Side-chain swaps in a nanobody against a Halomonas exonuclease domain-containing protein

The target was an exonuclease domain-containing protein from Halomonas, or possibly one domain of it: MDILAASDFPLITFIDIEASGLHQPNSYPIEVGWADTLGNSDGFLIRPLEDWAHWSPTAEAIHGIKRRELFDKGLPVDRAAELLNNMLGCEVVFCDGLDSDHFWLNRLYEAASVAPSFELADFHQLHKLLSKQHMLSLQRVLKDLAIPHRAKADAERYAKAVLASYSNYGAC

The starting design was a nanobody (VHH): QLQLVESGGGLVQAGGSLRLSCTASGSTRAMGWFRQGPGKEREFVAVIKVVGGSTWYVDSVKGRFTISRDNAKNTLYLQMNSLKSEDTAVYYCAANEPGEISFAYWGKGTRVTVSS

Modelled complex:
Amino acid sequence: MDILAASDFPLITFIDIEASGLHQPNSYPIEVGWADTLGNSDGFLIRPLEDWAHWSPTAEAIHGIKRRELFDKGLPVDRAAELLNNMLGCEVVFCDGLDSDHFWLNRLYEAASVAPSFELADFHQLHKLLSKQHMLSLQRVLKDLAIPHRAKADAERYAKAVLASYSNYGAC
Amino acid sequence: QLQLVESGGGLVQAGGSLRLSCTASGSTRAMGWFRQGPGKEREFVAVIKVVGGSTWYVDSVKGRFTISRDNAKNTLYLQMNSLKSEDTAVYYCAANEPGEISFAYWGKGTRVTVSS
Repeated sequence: MDILAASDFPLITFIDIEASGLHQPNSYPIEVGWADTLGNSDGFLIRPLEDWAHWSPTAEAIHGIKRRELFDKGLPVDRAAELLNNMLGCEVVFCDGLDSDHFWLNRLYEAASVAPSFELADFHQLHKLLSKQHMLSLQRVLKDLAIPHRAKADAERYAKAVLASYSNYGAC
Repeated sequence: QLQLVESGGGLVQAGGSLRLSCTASGSTRAMGWFRQGPGKEREFVAVIKVVGGSTWYVDSVKGRFTISRDNAKNTLYLQMNSLKSEDTAVYYCAANEPGEISFAYWGKGTRVTVSS
């Protein structure tokens, strides 16, 4: 591939959300994380509201976050939502599990009484933006990467996989 | 449509400094600099996101180059310090539009020559 086009440096932002469990009427977001293909990332725990009482031991076994940790280290919902808006702006941000992530993100923003500044898109919509070859390579790379089940690291996994699927970036 | 105009290139001795500028004609999501040296492939040097100001640098320029942006003037800067002969290249300003993943817009370039 010739290296003439600046279009060979993809700029994509991913978001991931961990929740108290999968049961949507009762579950709530506990951790949010994002990462972009520039190598930037951030993430934080979210302090539950008083009536956010759902807790799945099965989900805890996966993400490893204790509910008490949310009260000790979690950001208030208003701070979490505003921080995300400041970091993500008006971007289109990609997630794997759009229905679930949209539900938990809405729950965060409703509790914070603000509107999100960014839009969510499903991970699979990347096939409209990436070549077929890059999309296949991305899926292959993701298959080989461990899933840490923590929001920041999960988002970083997707961003790293995109970069690995592009043969010309960072090549020696 | 989106137009990028670079300036600030020139001849400088090794160890010296230059500052490149690039003005964009419209809205951008991220801006950056790539360069092409003699007989070499193009490489991105530095990138900055308009919102949040997150930056990226290729390893060979970390600590020597600083990318910055004046949002009011829609102008991108690259401060290049401690220049080396291997920094000799044509430097291109590039931009990524909102909703796009690629840096599809670029200027005509500005030449930087670092003499030993």

Residues are numbered sequentially along each chain, not by an antibody scheme. All structures and outcomes were computed, with designs judged by scoring a predicted interface rather than by experiment.

At the start, the binder's Phe44, Val47, Trp56 and Phe103 gathered around target Phe9, with Val47 and Trp56 also reaching target Leu38. Binder Arg29 and Lys49 formed salt bridges with target Glu91, and Lys49 formed another with target Asp36. Binder Ile101 paired its backbone with that of target Leu11.

1. The first design had tyrosine in place of Arg29, which packed against target Leu11, hydrogen-bonded to its backbone and paired with target Glu91. Predicted affinity was far lower than for the start. No reliable pose emerged, so poor accommodation of the rigid ring was only a possible explanation.

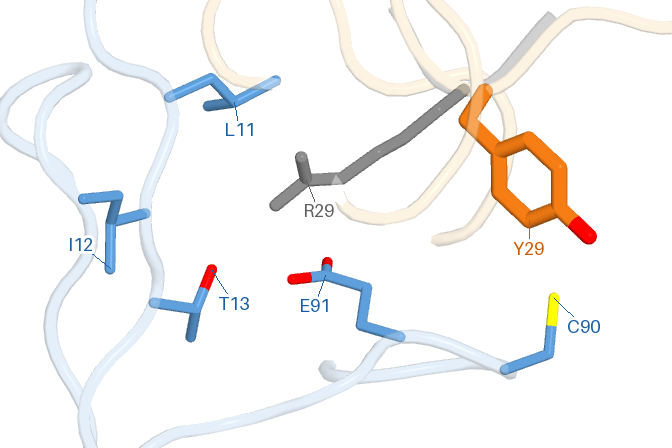
Tyrosine (orange) in place of binder Arg29 (gray), with target residues including Leu11 and Glu91 (blue). Here and below, any dashes link polar atoms that lie close in one sampled model; the text goes by what most predictions agree on, which may be fewer bonds.

2. Leucine went in place of Val47, which lay against target Phe9 and Leu38. The swap was predicted to destabilize the complex greatly, and the binder could not be placed with confidence. Both side chains are hydrophobic, suggesting that leucine's extra length or different branching was the difficulty.

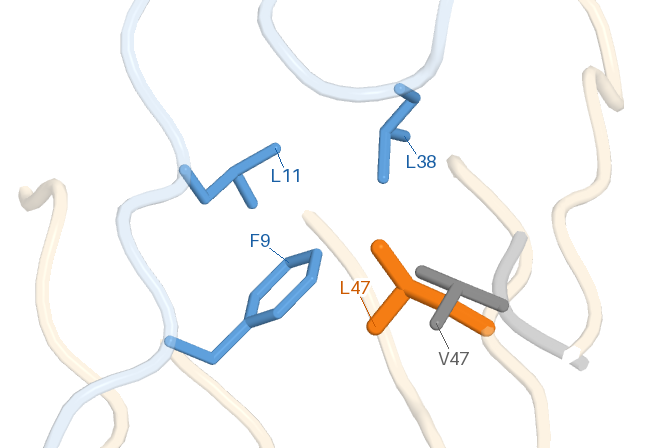
Leucine in place of binder Val47, with target Phe9, Leu11 and Leu38.

3. This design put arginine in place of Ile101, whose side chain touched target Ile12 and Leu129 while its backbone bonded to target Leu11. It was far inferior by the score. Its pose was uncertain, but burying a charge among these nonpolar residues would probably be costly.

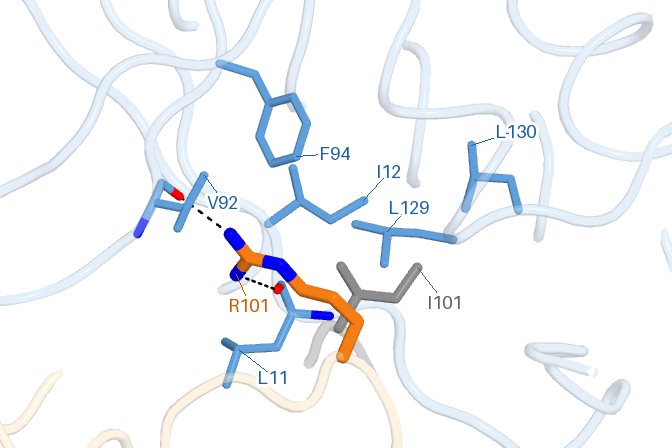
Arginine in place of binder Ile101, with target Leu11, Ile12 and Leu129.

4. Tyrosine in place of Ile101 altered the same contact with target Ile12 and Leu129. Predicted affinity decreased sharply, with no dependable pose to inspect. The site may prefer a compact aliphatic group to a large, polar-tipped one.

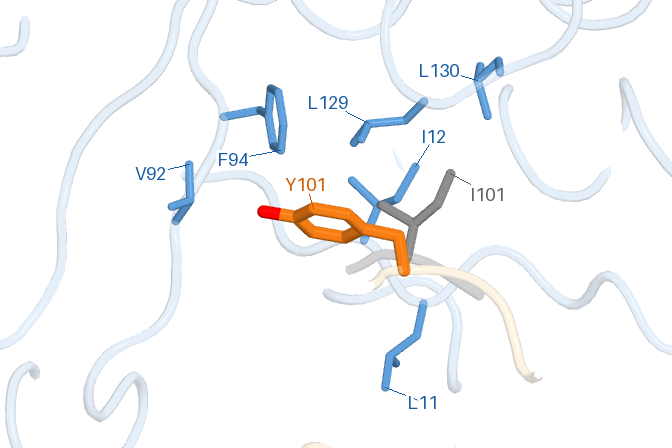
Tyrosine in place of binder Ile101, with target Ile12, Phe94 and Leu129.

5. Next came isoleucine in place of Arg29, the partner of target Leu11 and Glu91. Predicted affinity was about unchanged, and the start remained the best design so far. Ile29 packed against target Cys90 and Glu91, and binder Lys49 added packing against Glu91. These contacts may have offset the lost salt bridge and hydrogen bond.

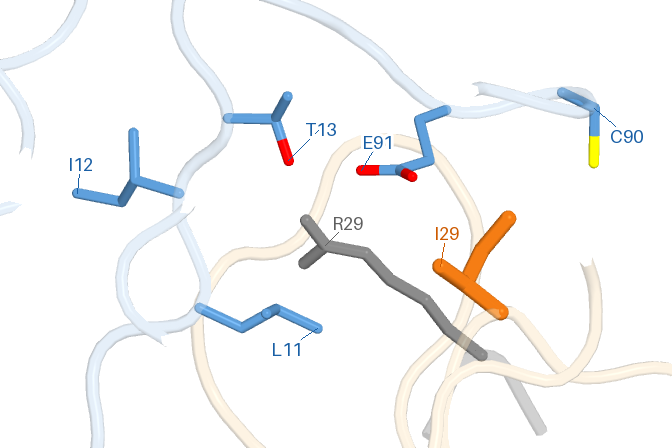
Isoleucine in place of binder Arg29, with target Leu11, Cys90 and Glu91.

6. Two swaps came together: leucine in place of Lys49, which bridged target Asp36 and Glu91 and touched Leu38, and methionine in place of Ile101, which met target Leu11, Ile12 and Leu129. The pair was expected to reduce affinity greatly and gave no trustworthy pose. Lost charge pairing, a poorer hydrophobic fit or both could have been responsible.

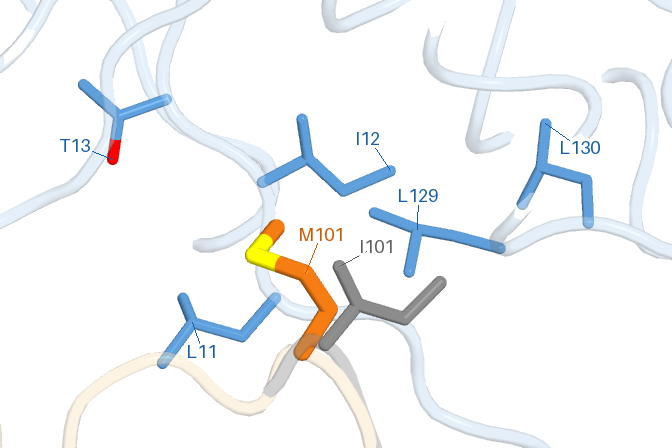
Methionine in place of binder Ile101, overlaid on the earlier pose, with target Leu11, Ile12 and Leu129.

7. Phenylalanine went in place of Gly99, which had no consistent contact with the target. Predicted affinity increased, making this the best design so far. Phe99 packed against target Cys90, Phe118 and Glu119 and made a main-chain hydrogen bond with Cys90, which binder Pro98 now touched too. Binder Ile101 traded target Leu11 and Ile12 for Val92 and Phe94. The ring probably helped by covering unused surface, and it was carried forward.

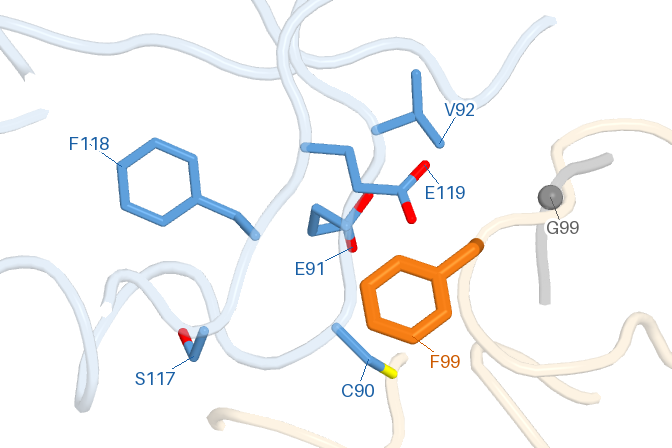
Phenylalanine in place of binder Gly99, with target Cys90, Phe118 and Glu119.

8. The Phe99 design received tyrosine in place of Arg29, which still engaged target Leu11 and Glu91. The result was inferior by the score. Tyr29 touched both residues and hydrogen-bonded to Glu91, but the salt bridge and the bond to Leu11 were gone. Since isoleucine had been tolerated earlier, ring shape may have mattered more than lost charge.

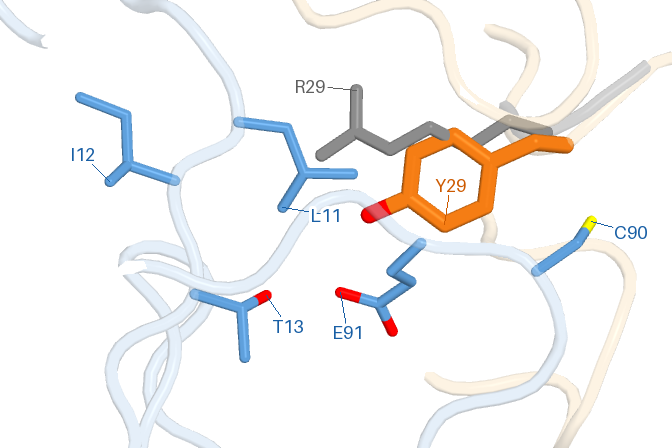
Tyrosine in place of binder Arg29, with target Leu11, Thr13 and Glu91.

9. This design combined tyrosine in place of Val47, now just grazing target Leu11, with alanine in place of Lys49, which touched target Leu11 and Leu38 and bridged Asp36 and Glu91. Predicted affinity was much lower, and the pose was unresolved. Crowding at binder position 47 and missing salt bridges were both plausible causes, but could not be separated.

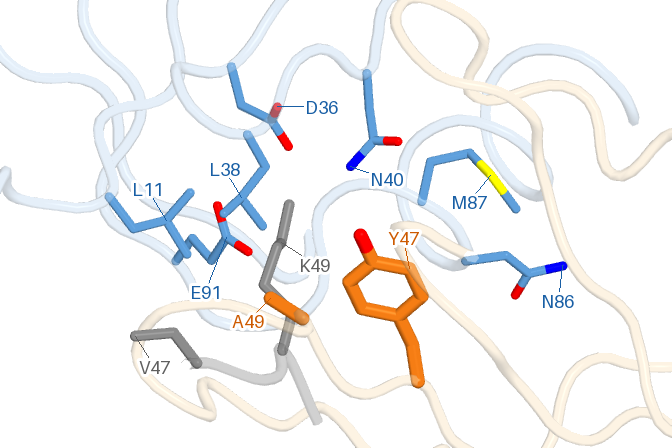
Tyrosine in place of binder Val47 and alanine in place of Lys49, with target Leu11, Asp36, Leu38 and Glu91.

10. Aspartate went in place of Ser54, which brushed target Asn40, and threonine in place of Phe99, which covered target Cys90, Phe118 and Glu119. The swaps were predicted to destabilize the complex severely, leaving no credible pose. Losing the ring may have contributed, as may adding negative charge near an acidic surface.

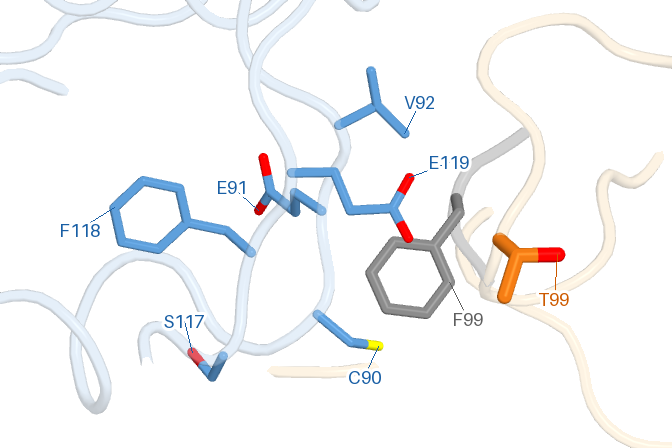
Threonine in place of binder Phe99, with target Cys90, Phe118 and Glu119.

11. Isoleucine in place of Phe99 was a lone swap at the contact with target Cys90, Phe118 and Glu119. The design was far inferior by the score. Ile99 touched only target Val92, and the backbone bond to Cys90 vanished, while binder Ile101 returned to target Leu11 and Ile12. Hydrophobicity alone seemed insufficient without the ring's reach and flat face.

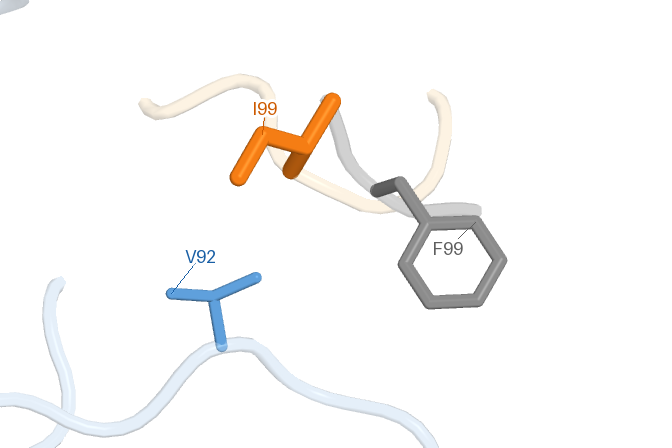
Isoleucine in place of binder Phe99 beside target Val92, with the old binder overlaid on the new pose.

12. Leucine went in place of Ser54, which made only glancing contact with target Asn40. This swap was expected to enhance affinity, and it joined Phe99 in the best design so far. Leu54 packed against target Trp34, Asn40 and Met87, probably burying nonpolar surface beyond serine's reach. Binder Phe99 also gained target Glu91 and Val92, and binder Phe103 gained target Phe9.

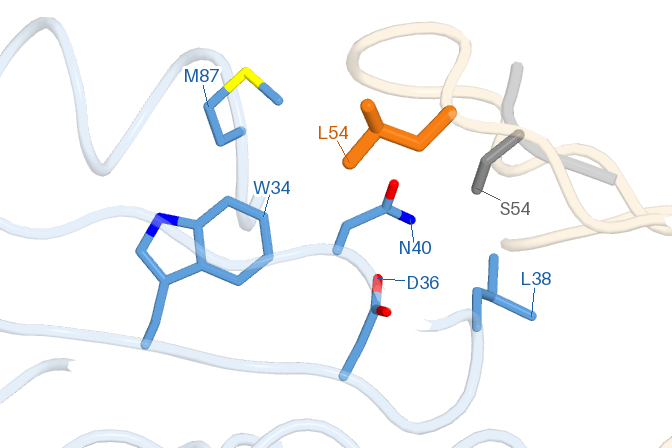
Leucine in place of binder Ser54, with target Trp34, Asn40 and Met87.

13. This design had serine in place of Gly52, which skimmed target Asn86 and Met87. It was about level by the score, so the swap was not kept. Ser52 packed against target Met87, but binder Leu54 lost that contact. With other contacts also gained and lost, the changes may simply have cancelled.

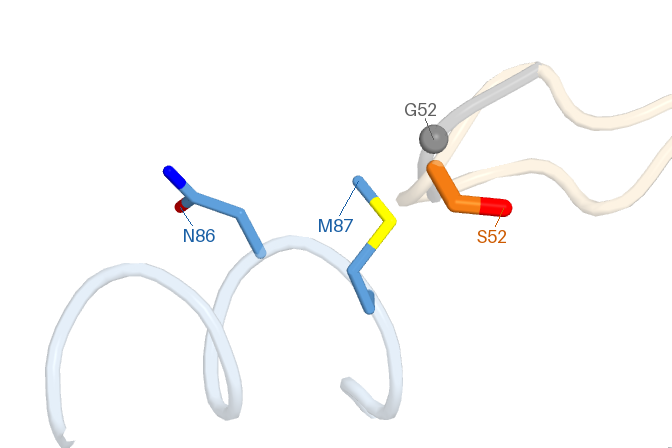
Serine in place of binder Gly52, with target Asn86 and Met87.

14. Glycine went in place of Phe99, which bonded to the backbone of target Cys90 and lay across Cys90, Glu91, Val92 and Glu119. Predicted affinity decreased steeply. Gly99 held no lasting contact and the binder shifted, suggesting that the ring anchored this loop even with Leu54 present.

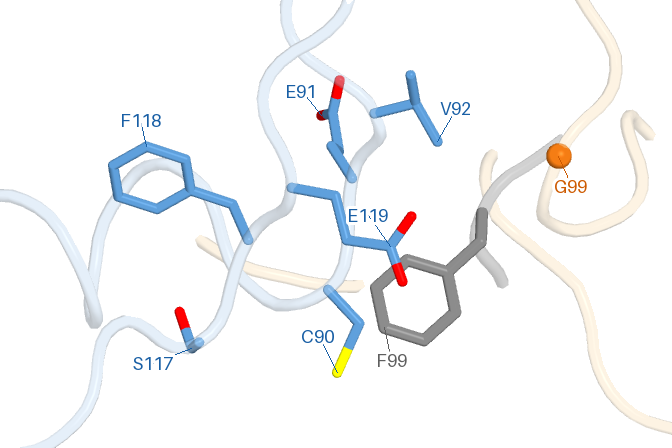
Glycine in place of binder Phe99, with target Cys90, Glu91, Val92 and Glu119.

15. Tyrosine in place of Trp56, which rested on target Phe9 and Leu38, accompanied lysine in place of Glu100, which hydrogen-bonded to the backbone of target Asp2 despite their like charges. Predicted affinity was lower. Tyr56 kept both partners, Lys100 found no stable one, and binder Leu54 and Phe99 lost some packing. The smaller ring or the lost bond may have outweighed any relief of repulsion, but neither swap was tested alone.

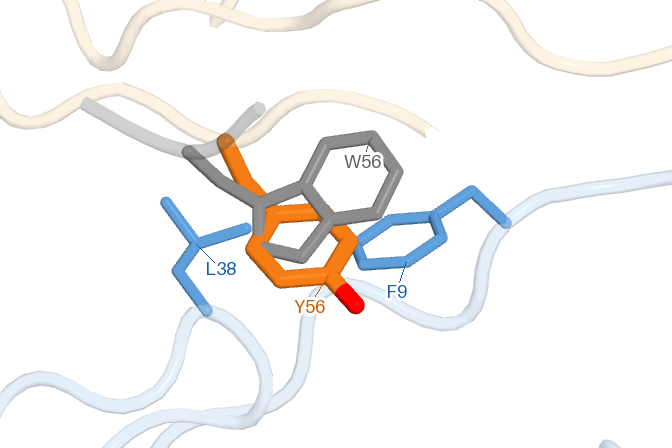
Tyrosine in place of binder Trp56, with target Phe9 and Leu38.

16. Serine in place of Gly52, beside target Asn86 and Met87, was paired with tyrosine in place of Ser102, which lightly touched target Asp2, Leu4 and Asp8. The pair was predicted to stabilize the complex and was kept. Ser52 met target Met87, while Tyr102 packed against target Pro10 and hydrogen-bonded to the backbone of target Leu129. The pose shifted, and binder Arg29 gained a bond to target Thr13. Because Ser52 alone had been neutral, tyrosine's longer reach probably supplied the gain, though the two may have cooperated.

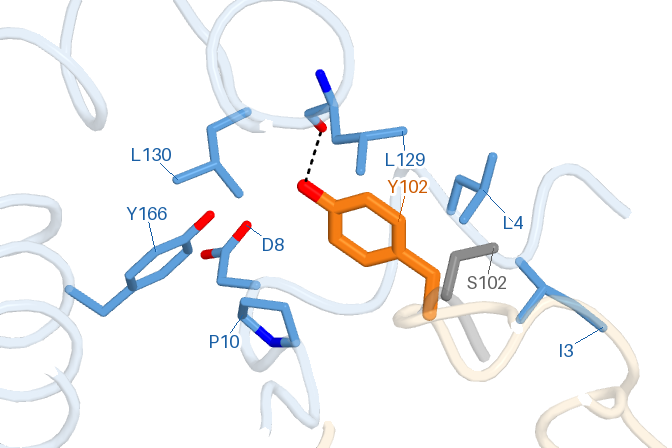
Tyrosine in place of binder Ser102, with target Leu4, Asp8, Pro10 and Leu129.

Design 16, carrying Ser52, Leu54, Phe99 and Tyr102, was the best overall. It was far superior to the start by the score, and its interface was confidently predicted.

Its sequence was: QLQLVESGGGLVQAGGSLRLSCTASGSTRAMGWFRQGPGKEREFVAVIKVVSGLTWYVDSVKGRFTISRDNAKNTLYLQMNSLKSEDTAVYYCAANEPFEIYFAYWGKGTRVTVSS

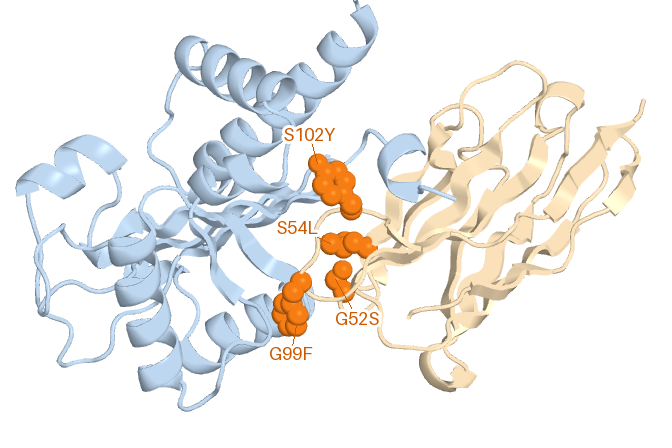
The whole final complex, with the target pale blue, the binder pale orange and side chains differing from the start as orange spheres.

Against this target, the predictions favored phenylalanine at binder position 99, lying over target Cys90 and Glu119, and leucine at 54, against target Trp34 and Asn40. They also favored tyrosine at 102, tested only alongside Ser52, with its ring on target Pro10 and a hydrogen bond to the target backbone. These sat around a retained core of compact hydrophobic side chains, Val47 at target Leu38 and Ile101 at target Ile12 and Leu129. Binder Lys49, paired with target Asp36 and Glu91, seemed worth keeping, as did Trp56, although both were changed only in double swaps. Binder position 29 accepted arginine or, in the starting design, isoleucine. The predictions argued against tyrosine at 29, leucine at 47, arginine or tyrosine at 101, and glycine or isoleucine at 99.